Mutating a minibinder against an Actinomycetota glyoxalase

The surface covered by the binder consists mostly of β-strands, with neighboring loops and parts of helices. It mixes hydrophobic, polar and charged side chains. The target is a glyoxalase from Actinomycetota, possibly a single domain of it, and the binder has 90 residues.

Target sequence: MENNITETPSMVWPTLIYNDAPAAIKFLKAVGFTAAIVVPNDEDASVIEHCQLRWPEGGGVMLGTAGRDGNEFSQRPTGGGAVYVVTAGPDQAFERAVAAGASVFRQMEGQDYGGRGGTVADAEGNLWSFGDYRGE

Starting binder: GKIKMKITKNTVYDHFVDFLEENLDKMTEEDVLDTAKEAMEHMIKYVENTDYSLQRLMTGFSDEELKEKILKSFSKALEEIYEEYLKRHQ

The predicted pose of the binder on its target:
Amino acid sequence: MENNITETPSMVWPTLIYNDAPAAIKFLKAVGFTAAIVVPNDEDASVIEHCQLRWPEGGGVMLGTAGRDGNEFSQRPTGGGAVYVVTAGPDQAFERAVAAGASVFRQMEGQDYGGRGGTVADAEGNLWSFGDYRGE
Amino acid sequence: GKIKMKITKNTVYDHFVDFLEENLDKMTEEDVLDTAKEAMEHMIKYVENTDYSLQRLMTGFSDEELKEKILKSFSKALEEIYEEYLKRHQ
Repeated sequence: MENNITETPSMVWPTLIYNDAPAAIKFLKAVGFTAAIVVPNDEDASVIEHCQLRWPEGGGVMLGTAGRDGNEFSQRPTGGGAVYVVTAGPDQAFERAVAAGASVFRQMEGQDYGGRGGTVADAEGNLWSFGDYRGE
Repeated sequence: GKIKMKITKNTVYDHFVDFLEENLDKMTEEDVLDTAKEAMEHMIKYVENTDYSLQRLMTGFSDEELKEKILKSFSKALEEIYEEYLKRHQ
């Protein structure tokens, strides 16, 4: 089986902004992400300057704390993100997300094209979809 | 028995933290300190081999600042785990 999920660098990284970045990191770890890089603020560890999280099957996301002075990317509104995570275990990821406190946005279900998918909303309103459709 | 973590080039921050937190009750002090030493040695190599082009853009920090901040954060996490070990085994 040819598979490059863990050995191929990701070429696209969603970048998200959270009011409570430590809580977001905890949530994403519970879903199944691994924090590879965490850069907290030197004066206040609850302020995350940058965090990179990796999905075990490949890919990842970046996040940081909203409203940081001198950082234009952090001035965007929170909660407007939507990320689709391709996984062989979409039901399990969805269940972990709900167990970690996410609300159901669209229930996990089978699709006519033979795949499965579902979507949750995290505490700040970002949408996380899990499905086995790998894209074209 | 001796509890030892497998470390590969793909091992990152959370793998070390999770391993230590999951096994802390079963480890001797020597196990914890040896693991922490190996973790720091690995992470130093990891950050030296990381391309920071995107992180520089996203944060405004230099490569040197990013490396320093990442290792400081990891070192602090390991110190907190070691303190937890001592607390559980007093």

Every structure and binding effect described here is computed, and none is measured. The starting design is the first running best, although the model cannot place it on the target with confidence.

Mutant 1. The I70V variant is predicted to keep roughly the affinity of the running best. The mutation removes one methyl group in the binder's fourth helix, and Val70 only grazes target Ile37, Val38 and Val39. With no reliable starting pose, there are no earlier contacts to compare. Ile70 stays.

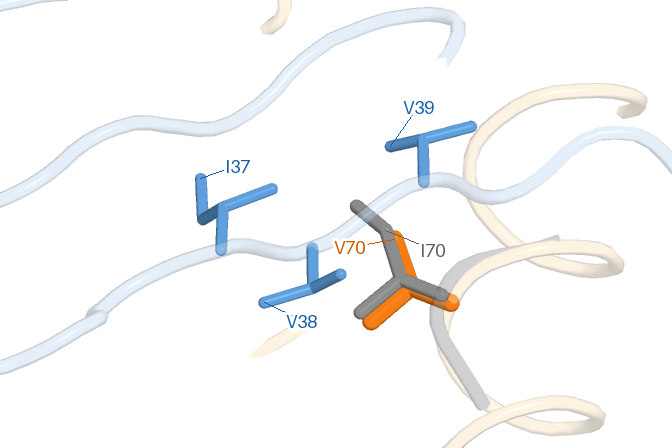
Close-up of I70V near target Ile37, Val38 and Val39, with the old side chain in gray, the new one in orange and target residues in blue. Only one of the repeated predictions is pictured each time, with dashes for its possible hydrogen bonds; the text goes by what most predictions agree on, which may be fewer bonds.

Mutant 2. Together, V12T and I44T barely move predicted binding. Both trade a branched hydrophobic side chain for a more polar one. Thr12, in the loop before the binder's first helix, rests on target Ala36, while Thr44 in the second helix finds no lasting contact. Neither mutation is kept.

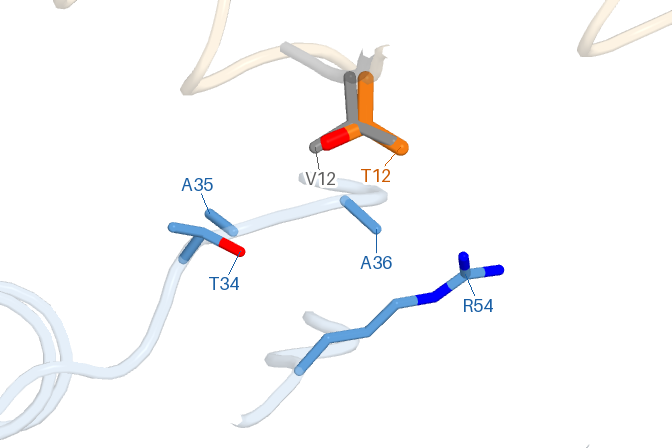
Close-up of V12T with target Thr34, Ala35, Ala36 and Arg54.

Mutant 3. The prediction for Q55D reads: probably a better binder. Where the pose was uncertain, Asp55 in the binder's third helix now lies against target His50 and hydrogen-bonds to it. A short carboxylate is a good partner for an imidazole and has less freedom to lose than glutamine, which may help fix the binder in place. This mutant becomes the running best.

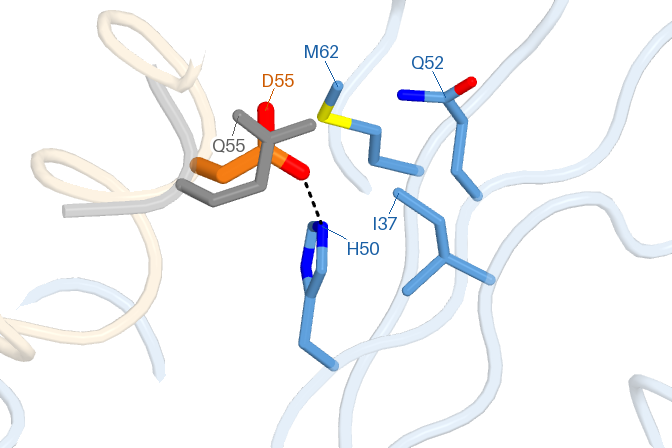
Close-up of Q55D with target Ile37, His50, Gln52 and Met62.

Mutant 4. Carrying D14E and K72Q, the binder is impaired in predicted binding relative to the running best. Before the change, Asp14 in the first helix sits against target Lys29, Thr34 and Ala35. It forms a salt bridge with Lys29 and hydrogen-bonds to the Ala35 backbone through both its side chain and its main chain. Binder Lys72, in the fourth helix, pairs with target Asp42. The mutant has no dependable pose. Glutamate may be too long for the first site, and glutamine lacks the charge for the second, but the two effects cannot be separated. Both are discarded.

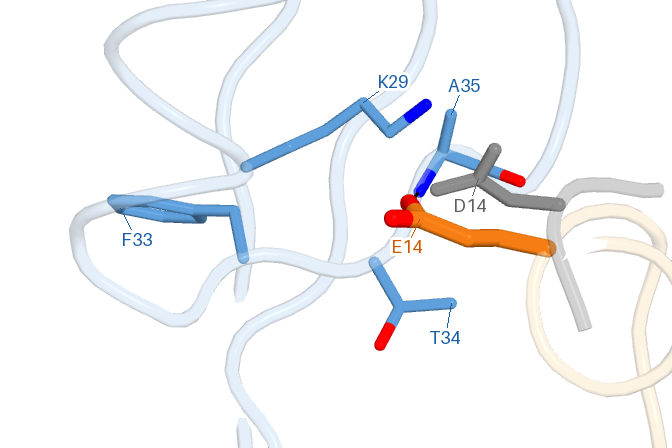
Close-up of D14E with target Lys29, Phe33, Thr34 and Ala35.

Mutant 5. D18E leaves the design about as good a binder in the model. Asp18, one turn along from Asp14, makes a second salt bridge to target Lys29, whereas the longer Glu18 hardly reaches that lysine. This bridge seems dispensable, perhaps because Asp14 still pairs with the same charge. Asp18 is retained.

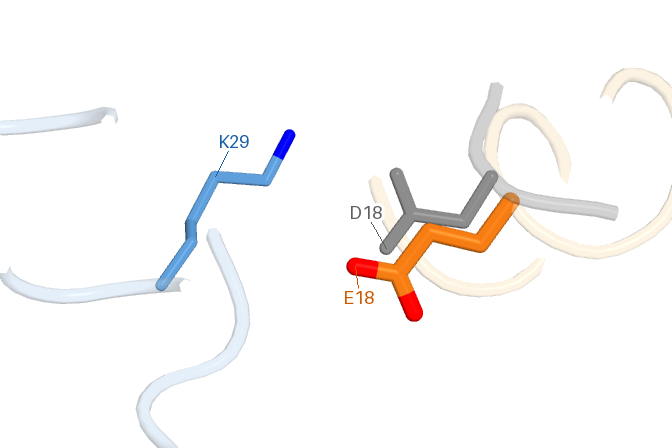
Close-up of D18E with target Lys29.

Mutant 6. The F61L variant is expected to have much the same affinity as the running best. Phe61, in the binder's loop after the third helix, lies against target Glu49, and the smaller leucine only brushes it. That packing appears to count for little at this stage. The running best is unchanged.

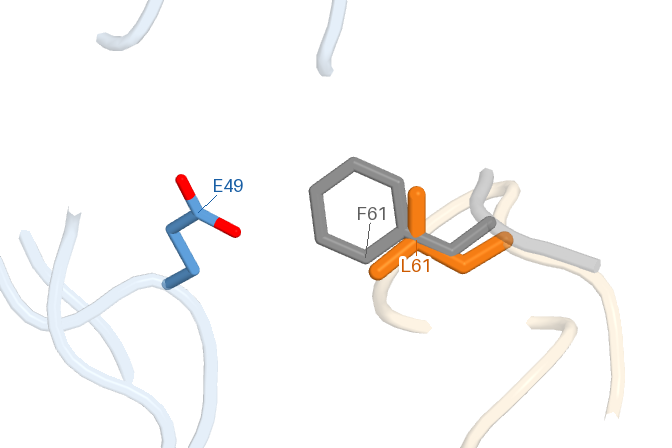
Close-up of F61L with target Glu49.

Mutant 7. L54F with L57V pushes computed binding in neither direction. In the binder's third helix, Leu54 touches target Trp13 and Met62, while Phe54 keeps only Met62. Val57 meets target Phe73 just as Leu57 does. This hydrophobic patch seems to tolerate different shapes, though opposing effects could be cancelling. The pair is set aside.

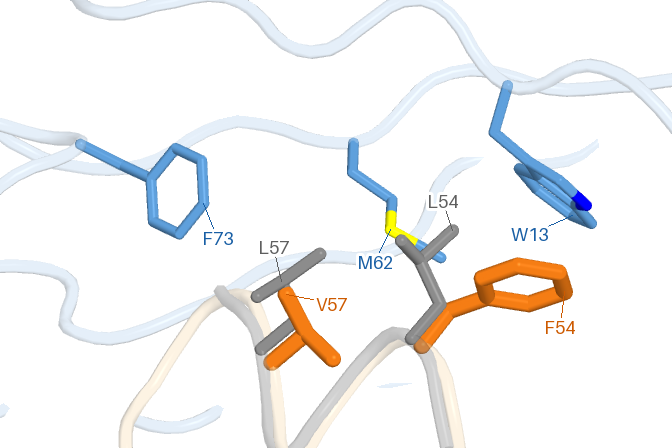
Close-up of L54F and L57V with target Trp13, Met62 and Phe73.

Mutant 8. The prediction for D14I with K69E reads: probably a far worse binder. The model can no longer settle on a pose. Isoleucine cannot reproduce the salt bridge from Asp14 to target Lys29 or its side-chain hydrogen bond to Ala35. Binder Lys69, in the fourth helix, normally rests on target Val39 and pairs with Asp42, so a glutamate there would face a like charge. Disrupting two separate charge pairs plausibly explains the size of the drop, with each mutation's share unknown. Neither is carried forward.

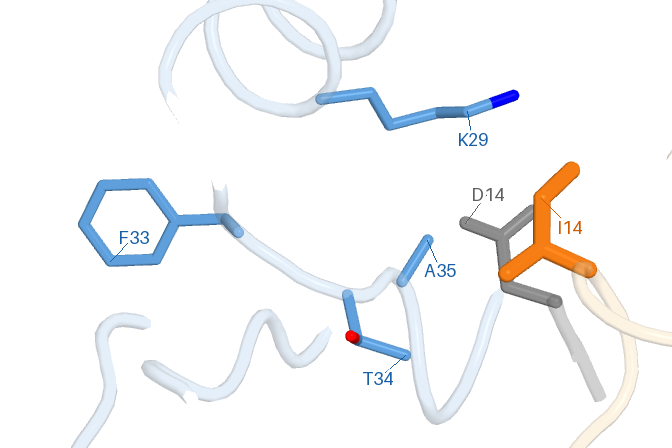
Close-up of D14I with target Lys29, Phe33, Thr34 and Ala35.

Mutant 9. With V12E and D14E, the binder is modelled as weaker than the running best. Val12 had packed against target Ala36, and Asp14 had held Lys29 and Ala35, but the placement is now uncertain. A charge may suit the small nonpolar Ala36 poorly. D14E is also common to this mutant and mutant 4, which suggests, without proving, that the acid's length matters. Both mutations are dropped.

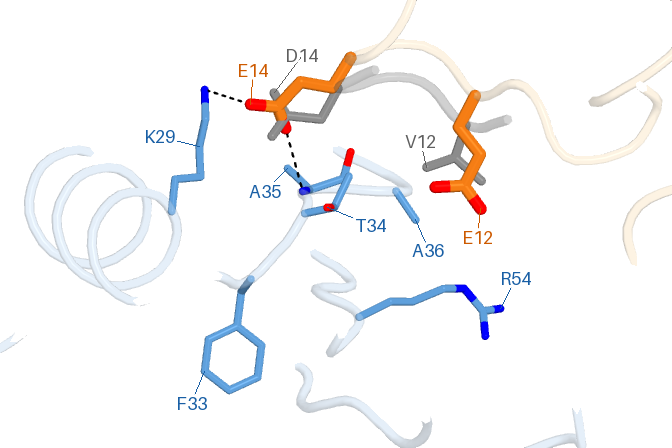
Close-up of V12E and D14E with target Lys29, Thr34, Ala35, Ala36 and Arg54.

Mutant 10. D14Y and D18E leave a weaker binder by prediction. Both original aspartates form salt bridges to target Lys29, and the mutant again lacks a trustworthy pose. Since D18E alone is neutral on this same background, the bulky, uncharged Tyr14 is the likelier cause, although Glu18 may cost more once Asp14 is gone. The aspartates stay.

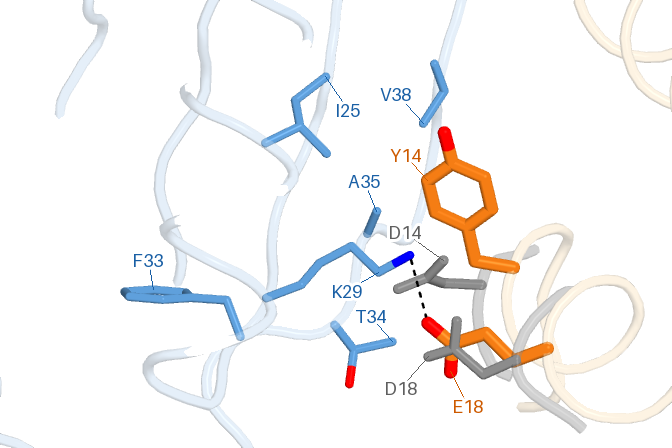
Close-up of D14Y and D18E with target Ile25, Lys29, Thr34, Ala35 and Val38.

Mutant 11. The M58L variant is predicted to gain affinity for the target. Met58, in the binder's third helix, contacts target Thr15, His50 and Phe73, with a backbone hydrogen bond to Asn71. Leu58 keeps these except His50, which it exchanges for Met62. Nearby, binder Tyr52 now rests on target Ile37, and Asp55 adds a hydrogen bond to target Gln52. Branched, less flexible leucine probably fits this largely hydrophobic site better and may reseat the helix. This is the new running best.

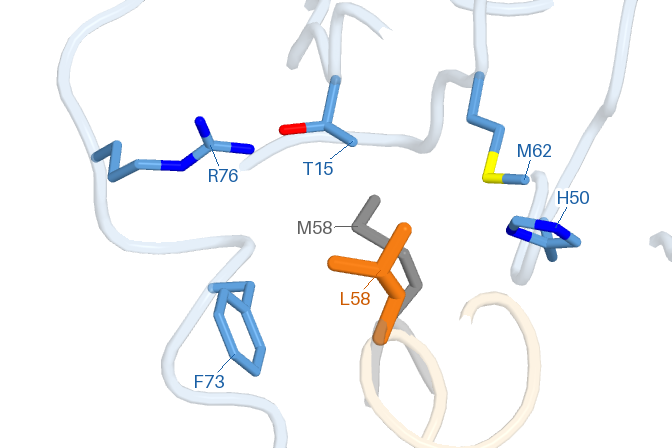
Close-up of M58L with target Thr15, His50, Met62, Phe73 and Arg76.

Mutant 12. F61L, now on the Leu58 background, pushes predicted binding downward. The packing of Phe61 against target Glu49 gives way to no stable contact at all, while binder Leu58 picks up target His50. In mutant 6, the same leucine still grazes Glu49 and is tolerated, so the value of the ring appears to depend on how the adjacent helix sits. Phe61 remains.

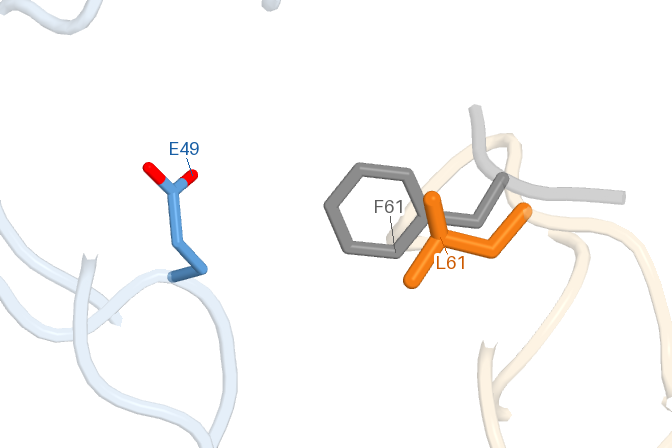
Close-up of F61L with target Glu49.

Mutant 13. The prediction for Y13R with L54I reads: probably a stronger binder. At the start of the binder's first helix, Tyr13 covers target Ala36 and Val38, and Arg13 adds Ile37, presumably by laying its long aliphatic stem along the strand. Ile54 keeps target Met62 but gives up Trp13. The two contacts that binder Tyr52 and Asp55 gained in mutant 11 disappear, as does the side-chain hydrogen bond from Asp14 to target Ala35. The contacts do not account well for the gain, and neither mutation can be credited alone. Both enter the running best.

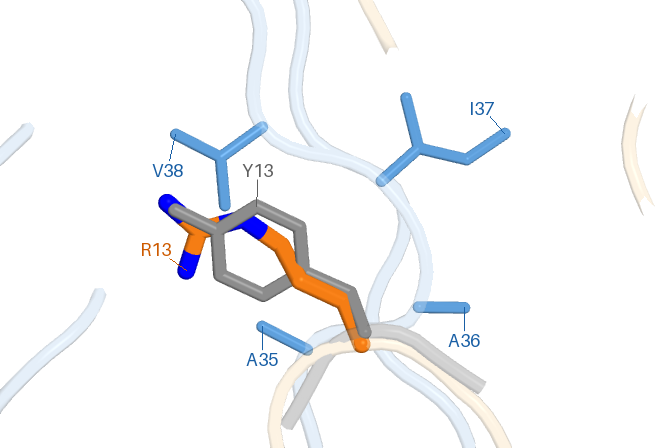
Close-up of Y13R with target Ala35, Ala36, Ile37 and Val38.

Mutant 14. Carrying T11K and D55N, the binder falls below the running best in predicted binding. Binder loop position 11 makes no persistent contact as either threonine or lysine. Asn55 preserves the packing and hydrogen bond to target His50 and adds a bond to Gln52. Binder Tyr52 regains target Ile37, but Leu58 loses Thr15. More hydrogen bonds do not guarantee a better design. The charge of Asp55 may matter, which would agree with mutant 3, but an effect of Lys11 cannot be excluded. The pair is not kept.

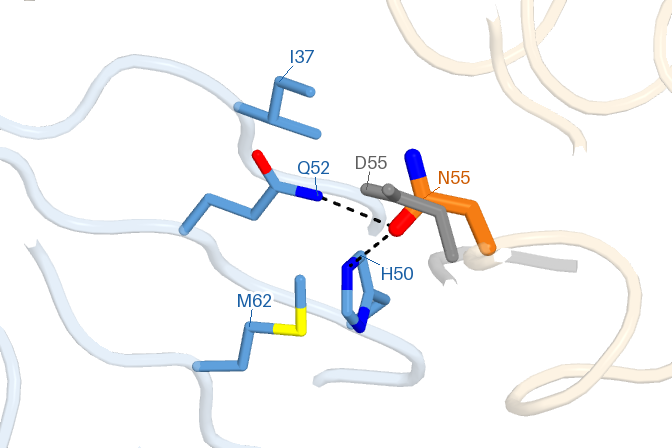
Close-up of D55N with target Ile37, His50, Gln52 and Met62.

Mutant 15. F61H leaves predicted binding about where it was. Phe61 packs against target Glu49, whereas His61 hydrogen-bonds to it. Taken with the two leucine mutants, this suggests that either kind of contact will serve and that losing touch with Glu49 is what costs. The running best keeps phenylalanine.

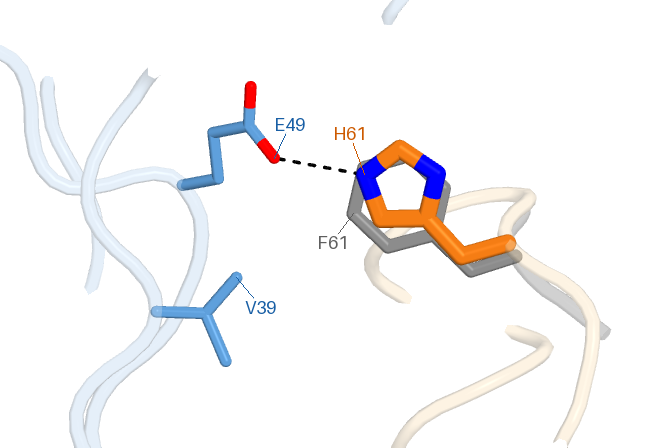
Close-up of F61H with target Val39 and Glu49.

Mutant 16. The V12Y and H15D variant is expected to gain affinity for the target. Val12 touches only target Ala36, while Tyr12 spreads across Thr34, Ala36 and Arg54 and hydrogen-bonds to the arginine. In the first helix, His15 simply leans on target Thr34, and Asp15 adds hydrogen bonds to it through both side chain and backbone. Binder Ser73 loses its bond to the backbone of target Val38. A broad ring with a hydroxyl and a short acceptor both look well suited to this partly polar strand surface, though their contributions are not separated. Both are kept.

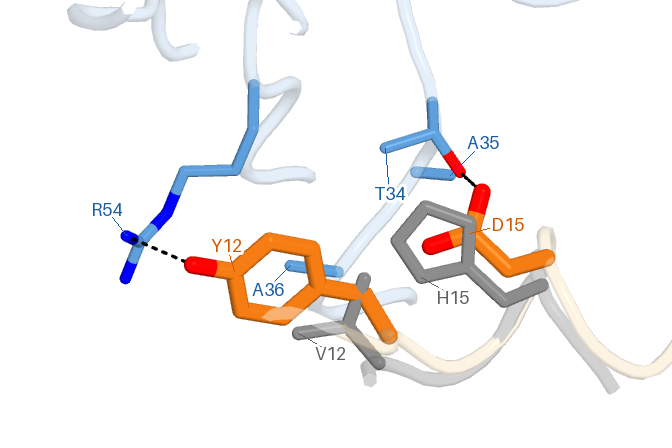
Close-up of V12Y and H15D with target Thr34, Ala35, Ala36 and Arg54.

Mutant 16 is the best design overall, carrying V12Y, Y13R, H15D, L54I, Q55D and M58L. Its predicted binding is far better than that of the start, and its modelled interface is confident.

Final binder: GKIKMKITKNTYRDDFVDFLEENLDKMTEEDVLDTAKEAMEHMIKYVENTDYSIDRLLTGFSDEELKEKILKSFSKALEEIYEEYLKRHQ

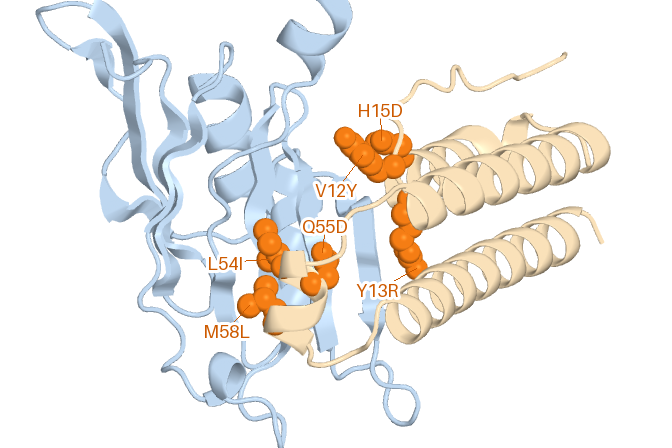
The whole final complex, with the target in pale blue, the binder in pale orange and side chains that differ from the start as orange spheres.

For this target, the predictions favor a binder that engages three areas. The first is the strand from target Thr34 to Val38, with Lys29 and Arg54 nearby. It suits a hydrogen-bonding aromatic at binder position 12, a long side chain at 13, and short acids at 14 and 15. Asp14 pairs with both Lys29 and the Ala35 backbone, while the extra salt bridge from Asp18 seems optional.

The second area meets the binder's third helix. Here the predictions favor Asp55 against target His50 and Leu58 among Thr15, Met62 and Phe73, the two gains that single mutations isolate. Hydrophobic residues at binder positions 54 and 57 cover target Trp13, Met62 and Phe73, and phenylalanine or histidine at 61 maintains contact with Glu49. In the third area, the fourth helix places Lys69 against target Val39 and Asp42, Ile70 on Ile37, and Ser73 on Pro40.

The predictions argue against replacing Asp14, even with glutamate, against removing or reversing the positive charges facing target Asp42, and against neutralizing Asp55, though all these warnings rest on double mutants. They also disfavor leucine at binder position 61 once Leu58 is in place.